# Side-chain replacements in a minibinder against ribonucleoside-diphosphate reductase

The target is a ribonucleoside-diphosphate reductase sequence from metagenomes.

Target sequence: MKQRPKSLKSQTIKTKCGFGVLYVTISEDKDGKLFETFLHIGKSGGSIRAKAEAIGRLVSLCLRSGIDIKDVIKQLENIEGNHPVNYDGKLIKSMPDAFAWVLKEYLKE

Starting binder: QDFYEKLDKLDPKDKEPVVKFLLKALKKAKKDNKEVKEFYEAAKDFYDEFGDDKEDLEVAANLAKVYAKNLLDQ

Modelled complex:
Amino acid sequence: MKQRPKSLKSQTIKTKCGFGVLYVTISEDKDGKLFETFLHIGKSGGSIRAKAEAIGRLVSLCLRSGIDIKDVIKQLENIEGNHPVNYDGKLIKSMPDAFAWVLKEYLKE
Amino acid sequence: QDFYEKLDKLDPKDKEPVVKFLLKALKKAKKDNKEVKEFYEAAKDFYDEFGDDKEDLEVAANLAKVYAKNLLDQ
């Protein structure tokens, strides 16, 4: 397992899901490789916020174990929730789907 | 081989048995690996708190599956 460096270069990407604004923070190691992710949902109840944080943590643990982010994306994309939204020219089907979209756009960079 | 055979017998649309199977496998694997223990505890806590929601159950199943497959490929 990779150890967390003392400081990480990161960026926060704003998107939307059925629960509101979703902020995805993506951290890279010194080589520019994706190392951690954190999810924060905006104005939402504590349960939804806790869910977002937990999903971000699970993905971070996958990444720290050496799992390719593309494999994680395949597991999160197209998950259907009860509150789909149209945003940025996409039908975003759920919070995990929104997360997958952010990760896919990140990899295009 | 026994892991993949058992996993293939589960209905992929019925996520709760899939999650329970995967957590059981990870619980067994965690005894020899602190990294696996950390993922297992996070996944179990997520399942325990959010596992009655279909969306969240699917997340748990899918991430536990990719994690467990990664362990077998090491």

All structures, and the effects attributed to each sequence change, are computed rather than measured.

## Round 1: Position 10

Replacing binder Leu10 with Ile has no appreciable predicted effect. Neither side chain makes steady contact with the target from this loop, and the starting design remains the current lead.

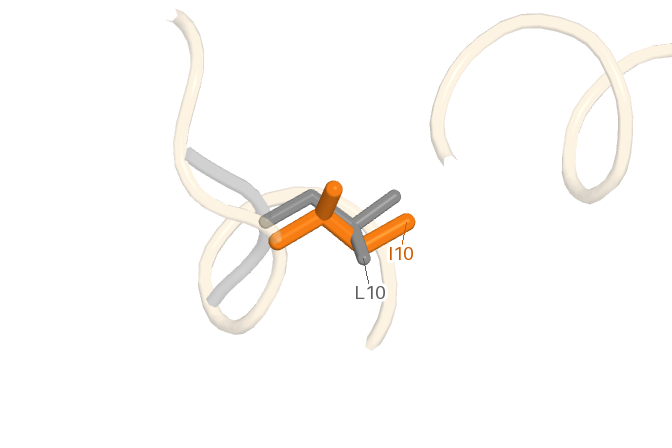
Leu10 to Ile, with the old side chain in gray and the new in orange; target residues, blue in the close-ups, are too distant to appear here. Dashes in these pictures mark polar contacts in a single prediction; the text follows the consensus of the predictions, so the two can differ.

## Round 2: Positions 8, 35, 58 and 59

Together, Asp8 to Ala, Glu35 to Asp, Glu58 to Arg and Val59 to Ser are predicted to diminish binding sharply. Position 8 lies outside the interface. The shorter Asp35 loses contact with target Met1 and Ser65, while Arg58 still reaches target Ile79. Val59 rests on target Pro96, whereas the small, polar Ser only grazes that hydrophobic patch. Binder Glu38 also loses its salt bridge to target Arg57, and binder Tyr67 its hydrogen bond to target Ser65. No single replacement can be blamed, and none is kept.

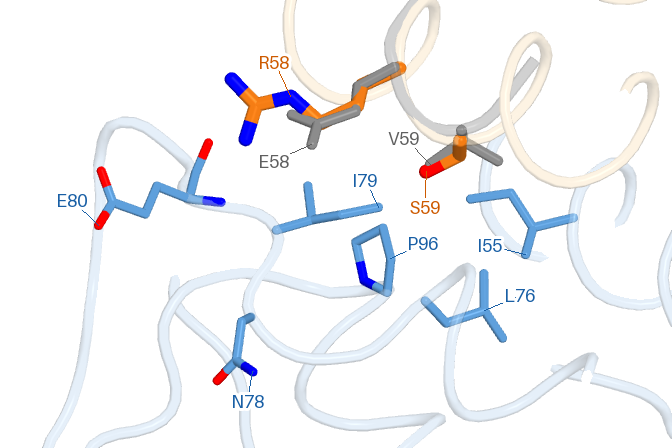
Val59 to Ser and Glu58 to Arg, near target Ile55, Ile79 and Pro96.

## Round 3: Positions 6, 35, 42 and 70

The predicted effect of Lys6 to Arg, Glu35 to Asn, Ala42 to Ile and Asn70 to His is positive. In helix 3, Ala42 hardly reaches the target, but the larger Ile packs against its Ala54, Arg57 and Leu58. Asn35 retains contact with target Met1 and forms a hydrogen bond to Ser65. In helix 4, His70 keeps Asn70's contact with target Ile67, adds Ser65 and Gly66, and hydrogen-bonds to the Ser65 backbone. Position 6 stays clear of the target.

Fuller packing and the new hydrogen bonds plausibly outweigh the loss of binder Tyr67's bond to target Ser65, although the contributions cannot be separated. All four replacements enter the current lead.

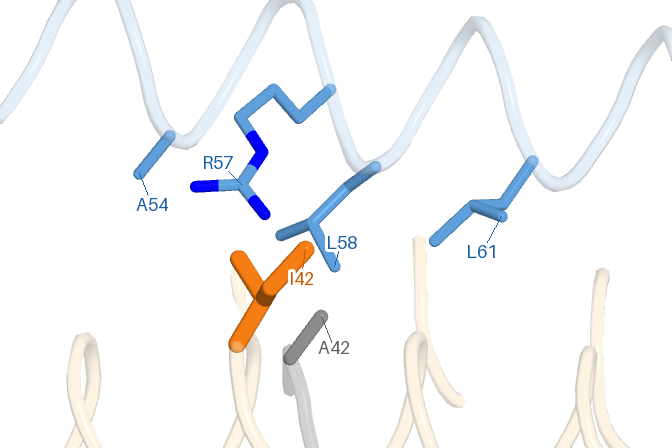
Ala42 to Ile, beside target Ala54, Arg57, Leu58 and Leu61.

## Round 4: Position 48

Asp48 to Glu leaves predicted binding essentially unchanged. The replacement preserves the charge at a helix 3 position with no steady target contact before or after, and is not adopted.

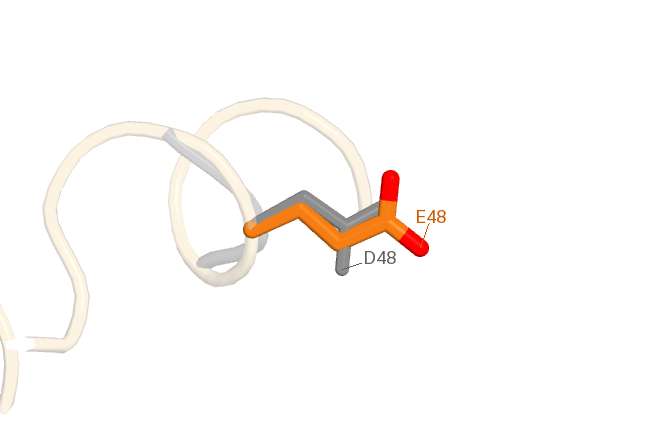
Asp48 to Glu, with no target residue near enough to draw.

## Round 5: Position 66

For Val66 to Ile, the predicted effect is neutral. Both side chains pack against target Gln75 from helix 4, and Ile trades contact with target Asp71 for Cys62 and Val72. The site appears to accept either branched hydrophobic residue, and the current lead keeps Val.

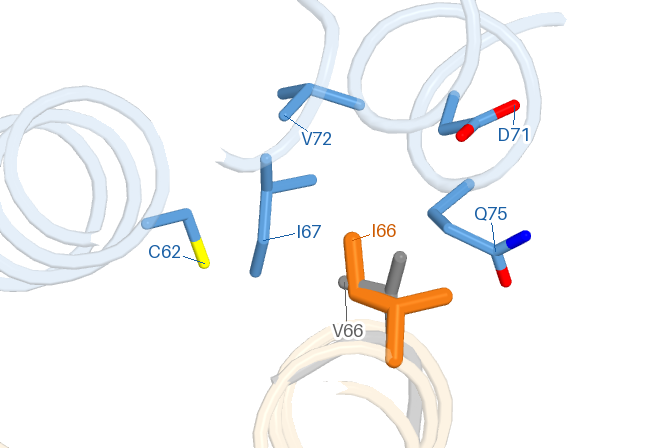
Val66 to Ile, among target Cys62, Ile67, Asp71, Val72 and Gln75.

## Round 6: Position 62

Changing Asn62 to Met has a strongly negative predicted effect. In helix 4, Asn62 both packs against target Gln75 and hydrogen-bonds to its backbone. Met preserves the packing but has no amide to make that bond, which is the likely reason for the decline. Asn62 stays.

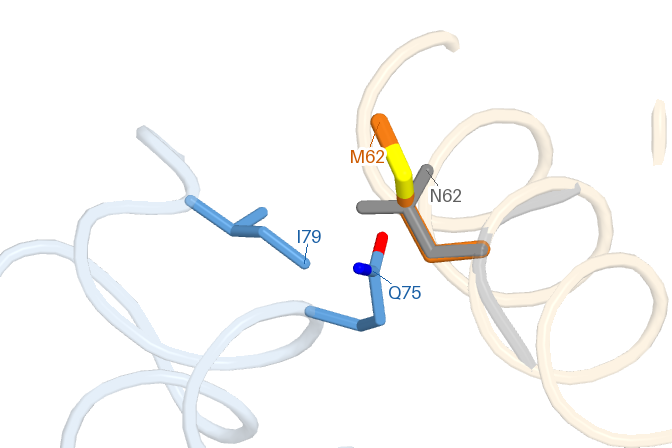
Asn62 to Met, next to target Gln75 and Ile79.

## Round 7: Positions 39, 50, 56 and 59

Phe39 to Tyr, Phe50 to Tyr, Asp56 to Glu and Val59 to Ala are jointly predicted to diminish binding greatly. Tyr39 keeps the contacts with target Leu58 and Leu61, but Tyr50 loses Phe50's hold on target Ser47, Ala50 and Lys51. Glu56 reaches target Ile48, Ile55 and Met95, yet lacks Asp56's salt bridge to Lys51. Ala59 touches target Pro96 but no longer Ile55. Lost hydrophobic packing and an acid displaced toward nonpolar residues may both contribute. The set is discarded.

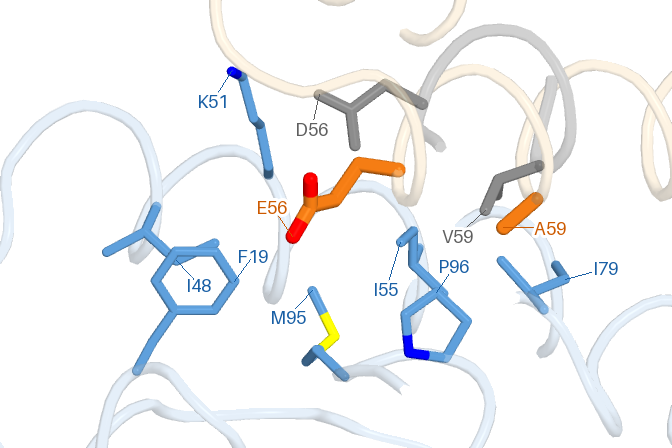
Asp56 to Glu and Val59 to Ala, with target residues including Ile48, Lys51, Ile55, Met95 and Pro96.

## Round 8: Positions 38, 39, 46 and 66

With Glu38 to Lys, Phe39 to Leu, Phe46 to Asp and Val66 to Asp, the predicted effect is severely negative. The variant cannot be placed reliably on the target, so only the old contacts inform an explanation. Lys38 would put a positive charge where Glu38 pairs with target Arg57, and Leu39 would offer less surface to target Leu58 and Leu61. Asp46 would bring charge against target Ala54 and Ile55, and Asp66 could repel target Asp71. The current lead stands.

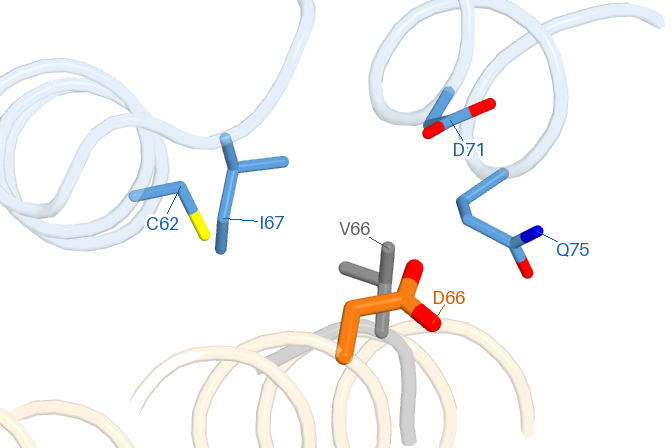
Val66 to Asp, with the variant laid onto the earlier design's pose near target Cys62, Ile67, Asp71 and Gln75.

## Round 9: Position 65

Lys65 to Arg makes little difference to predicted binding. Lys65 only brushes target Gln75 from helix 4, and Arg makes no steady contact, suggesting a peripheral position. The replacement is not retained.

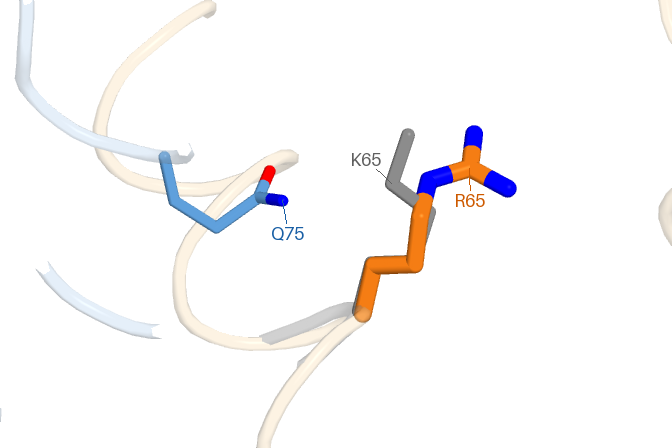
Lys65 to Arg, near target Gln75.

## Round 10: Position 58

Glu58 to Gly is predicted to diminish binding. Glu58 packs against target Ile79, a contact that Gly cannot supply, although binder Val59 picks it up. Binder Val66 and His70 also lose touch with target Asp71 and Gly66, respectively. The missing side chain and glycine's tendency to destabilize helices are both possible causes, and Glu58 remains.

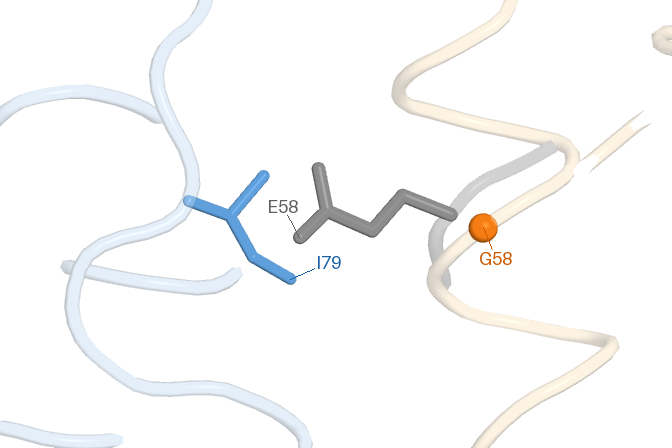
Glu58 to Gly, opposite target Ile79.

## Round 11: Position 46

The predicted effect of Phe46 to Leu is negative. From helix 3, the ring spans target Lys51, Ala54 and Ile55, whereas Leu reaches only Ala54. Binder Asp53 and Glu55 gain salt bridges to target Lys51, but binder Asn35 loses its hydrogen bond to target Ser65. The new charge pairs apparently do not make up for the broad nonpolar face of Phe, which is kept.

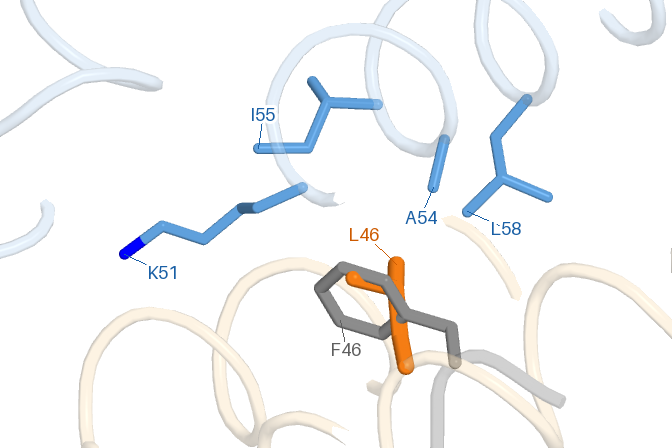
Phe46 to Leu, against target Lys51, Ala54, Ile55 and Leu58.

## Round 12: Positions 35, 48, 50 and 66

Combining Asn35 to Asp, Asp48 to Glu, Phe50 to Trp and Val66 to Ile gives a negative predicted effect. Asp35 exchanges the hydrogen bond to target Ser65 for a salt bridge to Arg64. Trp50 touches target Ala50 and Lys51 but loses Ser47. Glu48 remains off the interface, and Ile66 packs against target Ile67, Val72 and Gln75. Because those last two replacements are neutral alone, positions 35 and 50 are the likelier sources of the decline. None is carried forward.

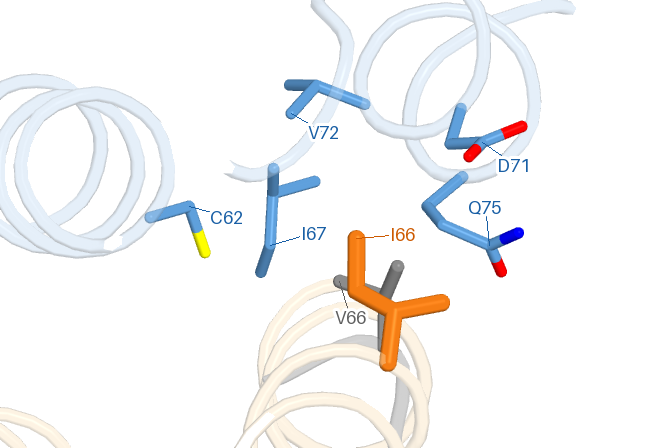
Val66 to Ile, with target Cys62, Ile67, Asp71, Val72 and Gln75.

## Round 13: Position 62

Asn62 to Leu is predicted to diminish binding substantially. Leu packs against target Gln75 and additionally Ile79, but cannot hydrogen-bond to the Gln75 backbone. Farther away, binder Asn35 loses its contacts with target Met1 and Ser65. As with Met, hydrophobic packing seems a poor substitute for the amide's hydrogen bond, and the current lead is unchanged.

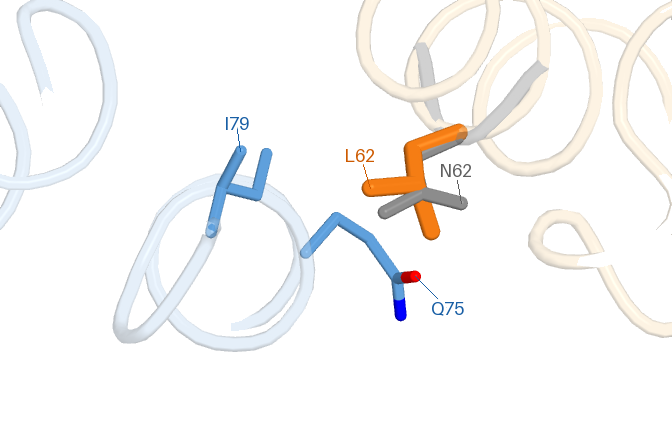
Asn62 to Leu, beside target Gln75 and Ile79.

## Round 14: Position 2

Asp2 to Ser is predicted to boost binding. Neither residue makes steady contact with the target from this N-terminal loop, so the contacts do not explain the gain. Ser2 joins the current lead.

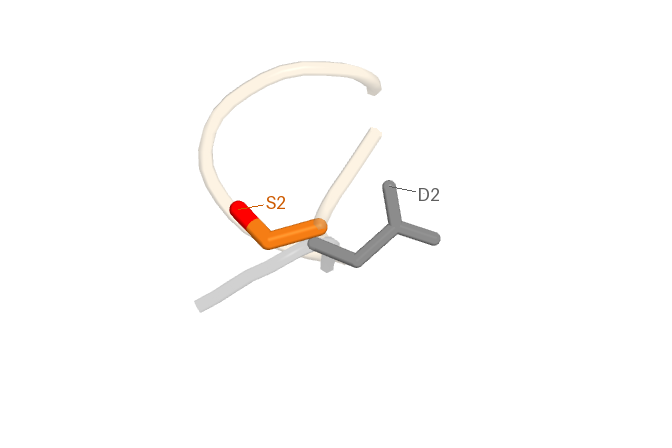
Asp2 to Ser, with no target residue within drawing range.

## Round 15: Position 73

The predicted effect of Asp73 to Ser is negligible. This position at the end of helix 4 has no steady target contact with either residue, and the current lead retains Asp.

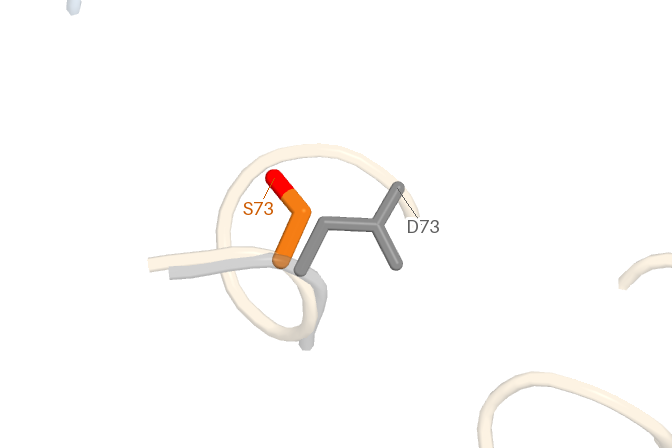
Asp73 to Ser, too far from the target for any of its residues to appear.

## Round 16: Positions 38, 50, 58 and 65

Glu38 to Ala, Phe50 to Trp, Glu58 to Tyr and Lys65 to Gln have a large negative predicted effect. Ala38 gives up the salt bridge to target Arg57 and scarcely reaches Leu61. Trp50 keeps target Ser47 and Lys51 and adds Ala50, Tyr58 still meets target Ile79, and Gln65 makes no steady contact. Elsewhere in helix 3, Asn35 loses its hydrogen bond to target Ser65, while Ile42 and Phe46 lose target Ala54 and Ile55, respectively. A loosened helix 3 may therefore be responsible, despite new hydrogen bonds from binder Tyr4 and Tyr67. The variant is dropped.

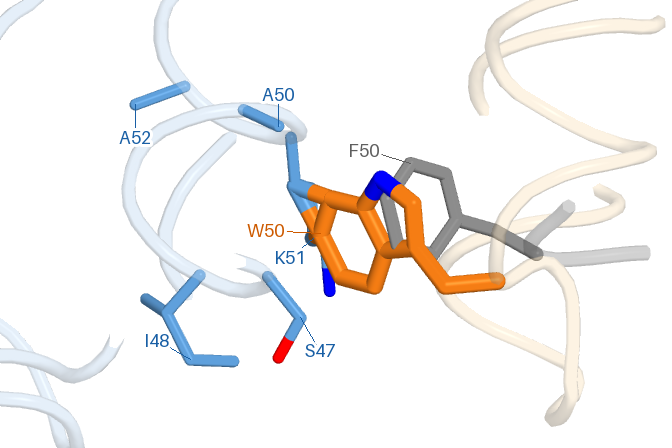
Phe50 to Trp, with target residues including Ser47, Ala50 and Lys51.

## Round 17: Positions 35, 55, 65 and 67

Asn35 to Lys, Glu55 to Phe, Lys65 to Gly and Tyr67 to Phe are predicted to diminish binding markedly. Lys35 touches target Ser65 without hydrogen-bonding to it, and binder Glu38 switches its salt bridge from target Arg57 to Arg64. Phe55 keeps target Ser94 and Pro96 and adds Ile79, Glu80 and Gly81, while Phe67 preserves packing against target Cys62 and Ile67. Gly65 makes no steady contact and may weaken helix 4. The cause is not isolated, but wider contact at position 55 does not rescue the set, which is rejected.

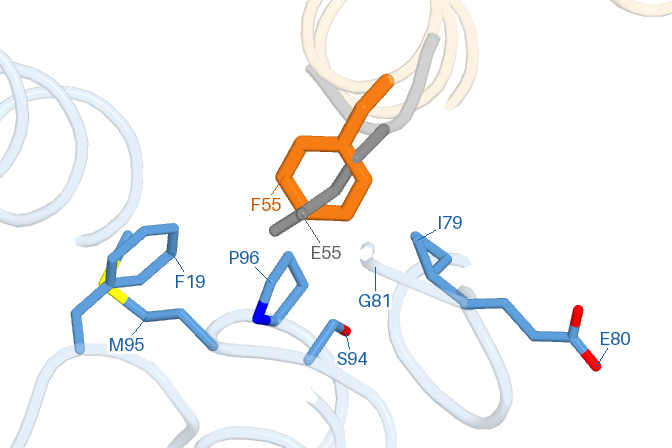
Glu55 to Phe, near target Ile79, Glu80, Gly81, Ser94 and Pro96.

## Round 18: Positions 46, 56, 62 and 63

For Phe46 to Tyr, Asp56 to Asn, Asn62 to Lys and Leu63 to Asn, the predicted effect is strongly negative. No dependable binding arrangement emerges, leaving the new contacts unknown. Tyr46 would add a hydroxyl near target Ala54 and Ile55, and Asn56 cannot form the salt bridge to target Lys51. Lys62 removes the amide that bonds to target Gln75, and Asn63 puts a polar group where Leu packs against target Leu58, Val59 and Leu76. Any of these could contribute, and none is kept.

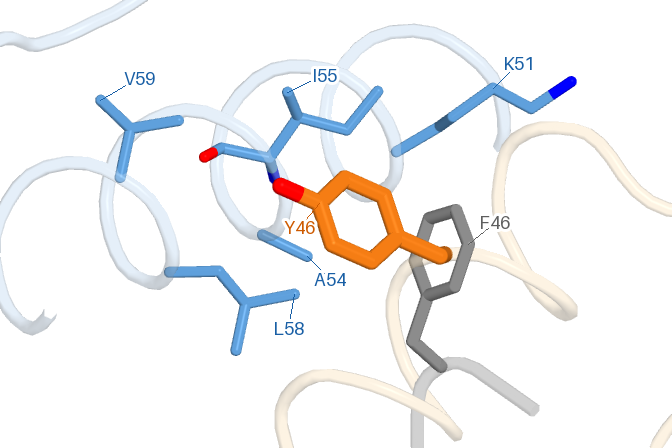
Phe46 to Tyr, with the variant laid onto the earlier design's pose near target Lys51, Ala54, Ile55, Leu58 and Val59.

## Final design and target preferences

The best design comes from round 14 and carries Asp2 to Ser, Lys6 to Arg, Glu35 to Asn, Ala42 to Ile and Asn70 to His. Its interface is modelled with confidence, and it is predicted to bind better than the starting design.

Final binder: QSFYERLDKLDPKDKEPVVKFLLKALKKAKKDNKNVKEFYEIAKDFYDEFGDDKEDLEVAANLAKVYAKHLLDQ

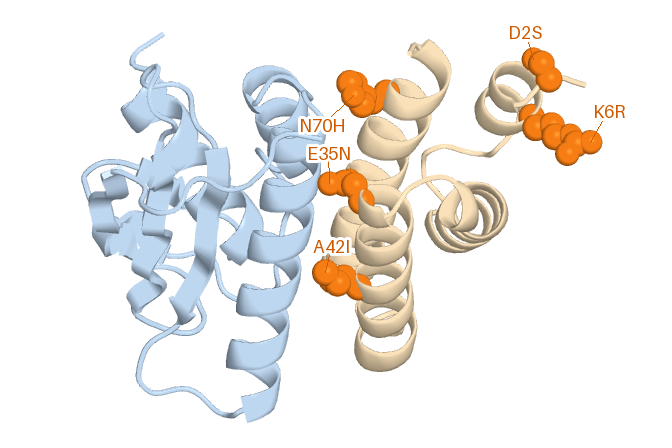
The final complex, with the target in pale blue, the binder in pale orange and side chains that differ from the start as orange spheres.

The predictions favor a hydrophobic center on binder helices 3 and 4. Phe39, Ile42, Phe46 and Phe50 cover the target helix from Ser47 to Leu61, while binder Val59, Leu63 and Tyr67 meet nonpolar target residues including Ile55, Leu76, Pro96 and Ile67. Binder position 66 accepts Val or Ile. Single replacements support an aromatic ring over Leu at position 46, a side chain reaching target Ile79 at position 58 and, most strongly, Asn62 for its hydrogen bond to the target Gln75 backbone.

Around this center, the predictions favor acidic Glu38 and Asp56 opposite target Arg57 and Lys51, and Asn35 and His70 hydrogen-bonding to target Ser65, although these are tested only in combinations. They disfavor hydrophobic replacements for Asn62, Gly at position 58, and sets that shrink or add polarity to the hydrophobic center. Extra contacts generally fail to compensate when an existing hydrogen bond or salt bridge is given up without an equivalent.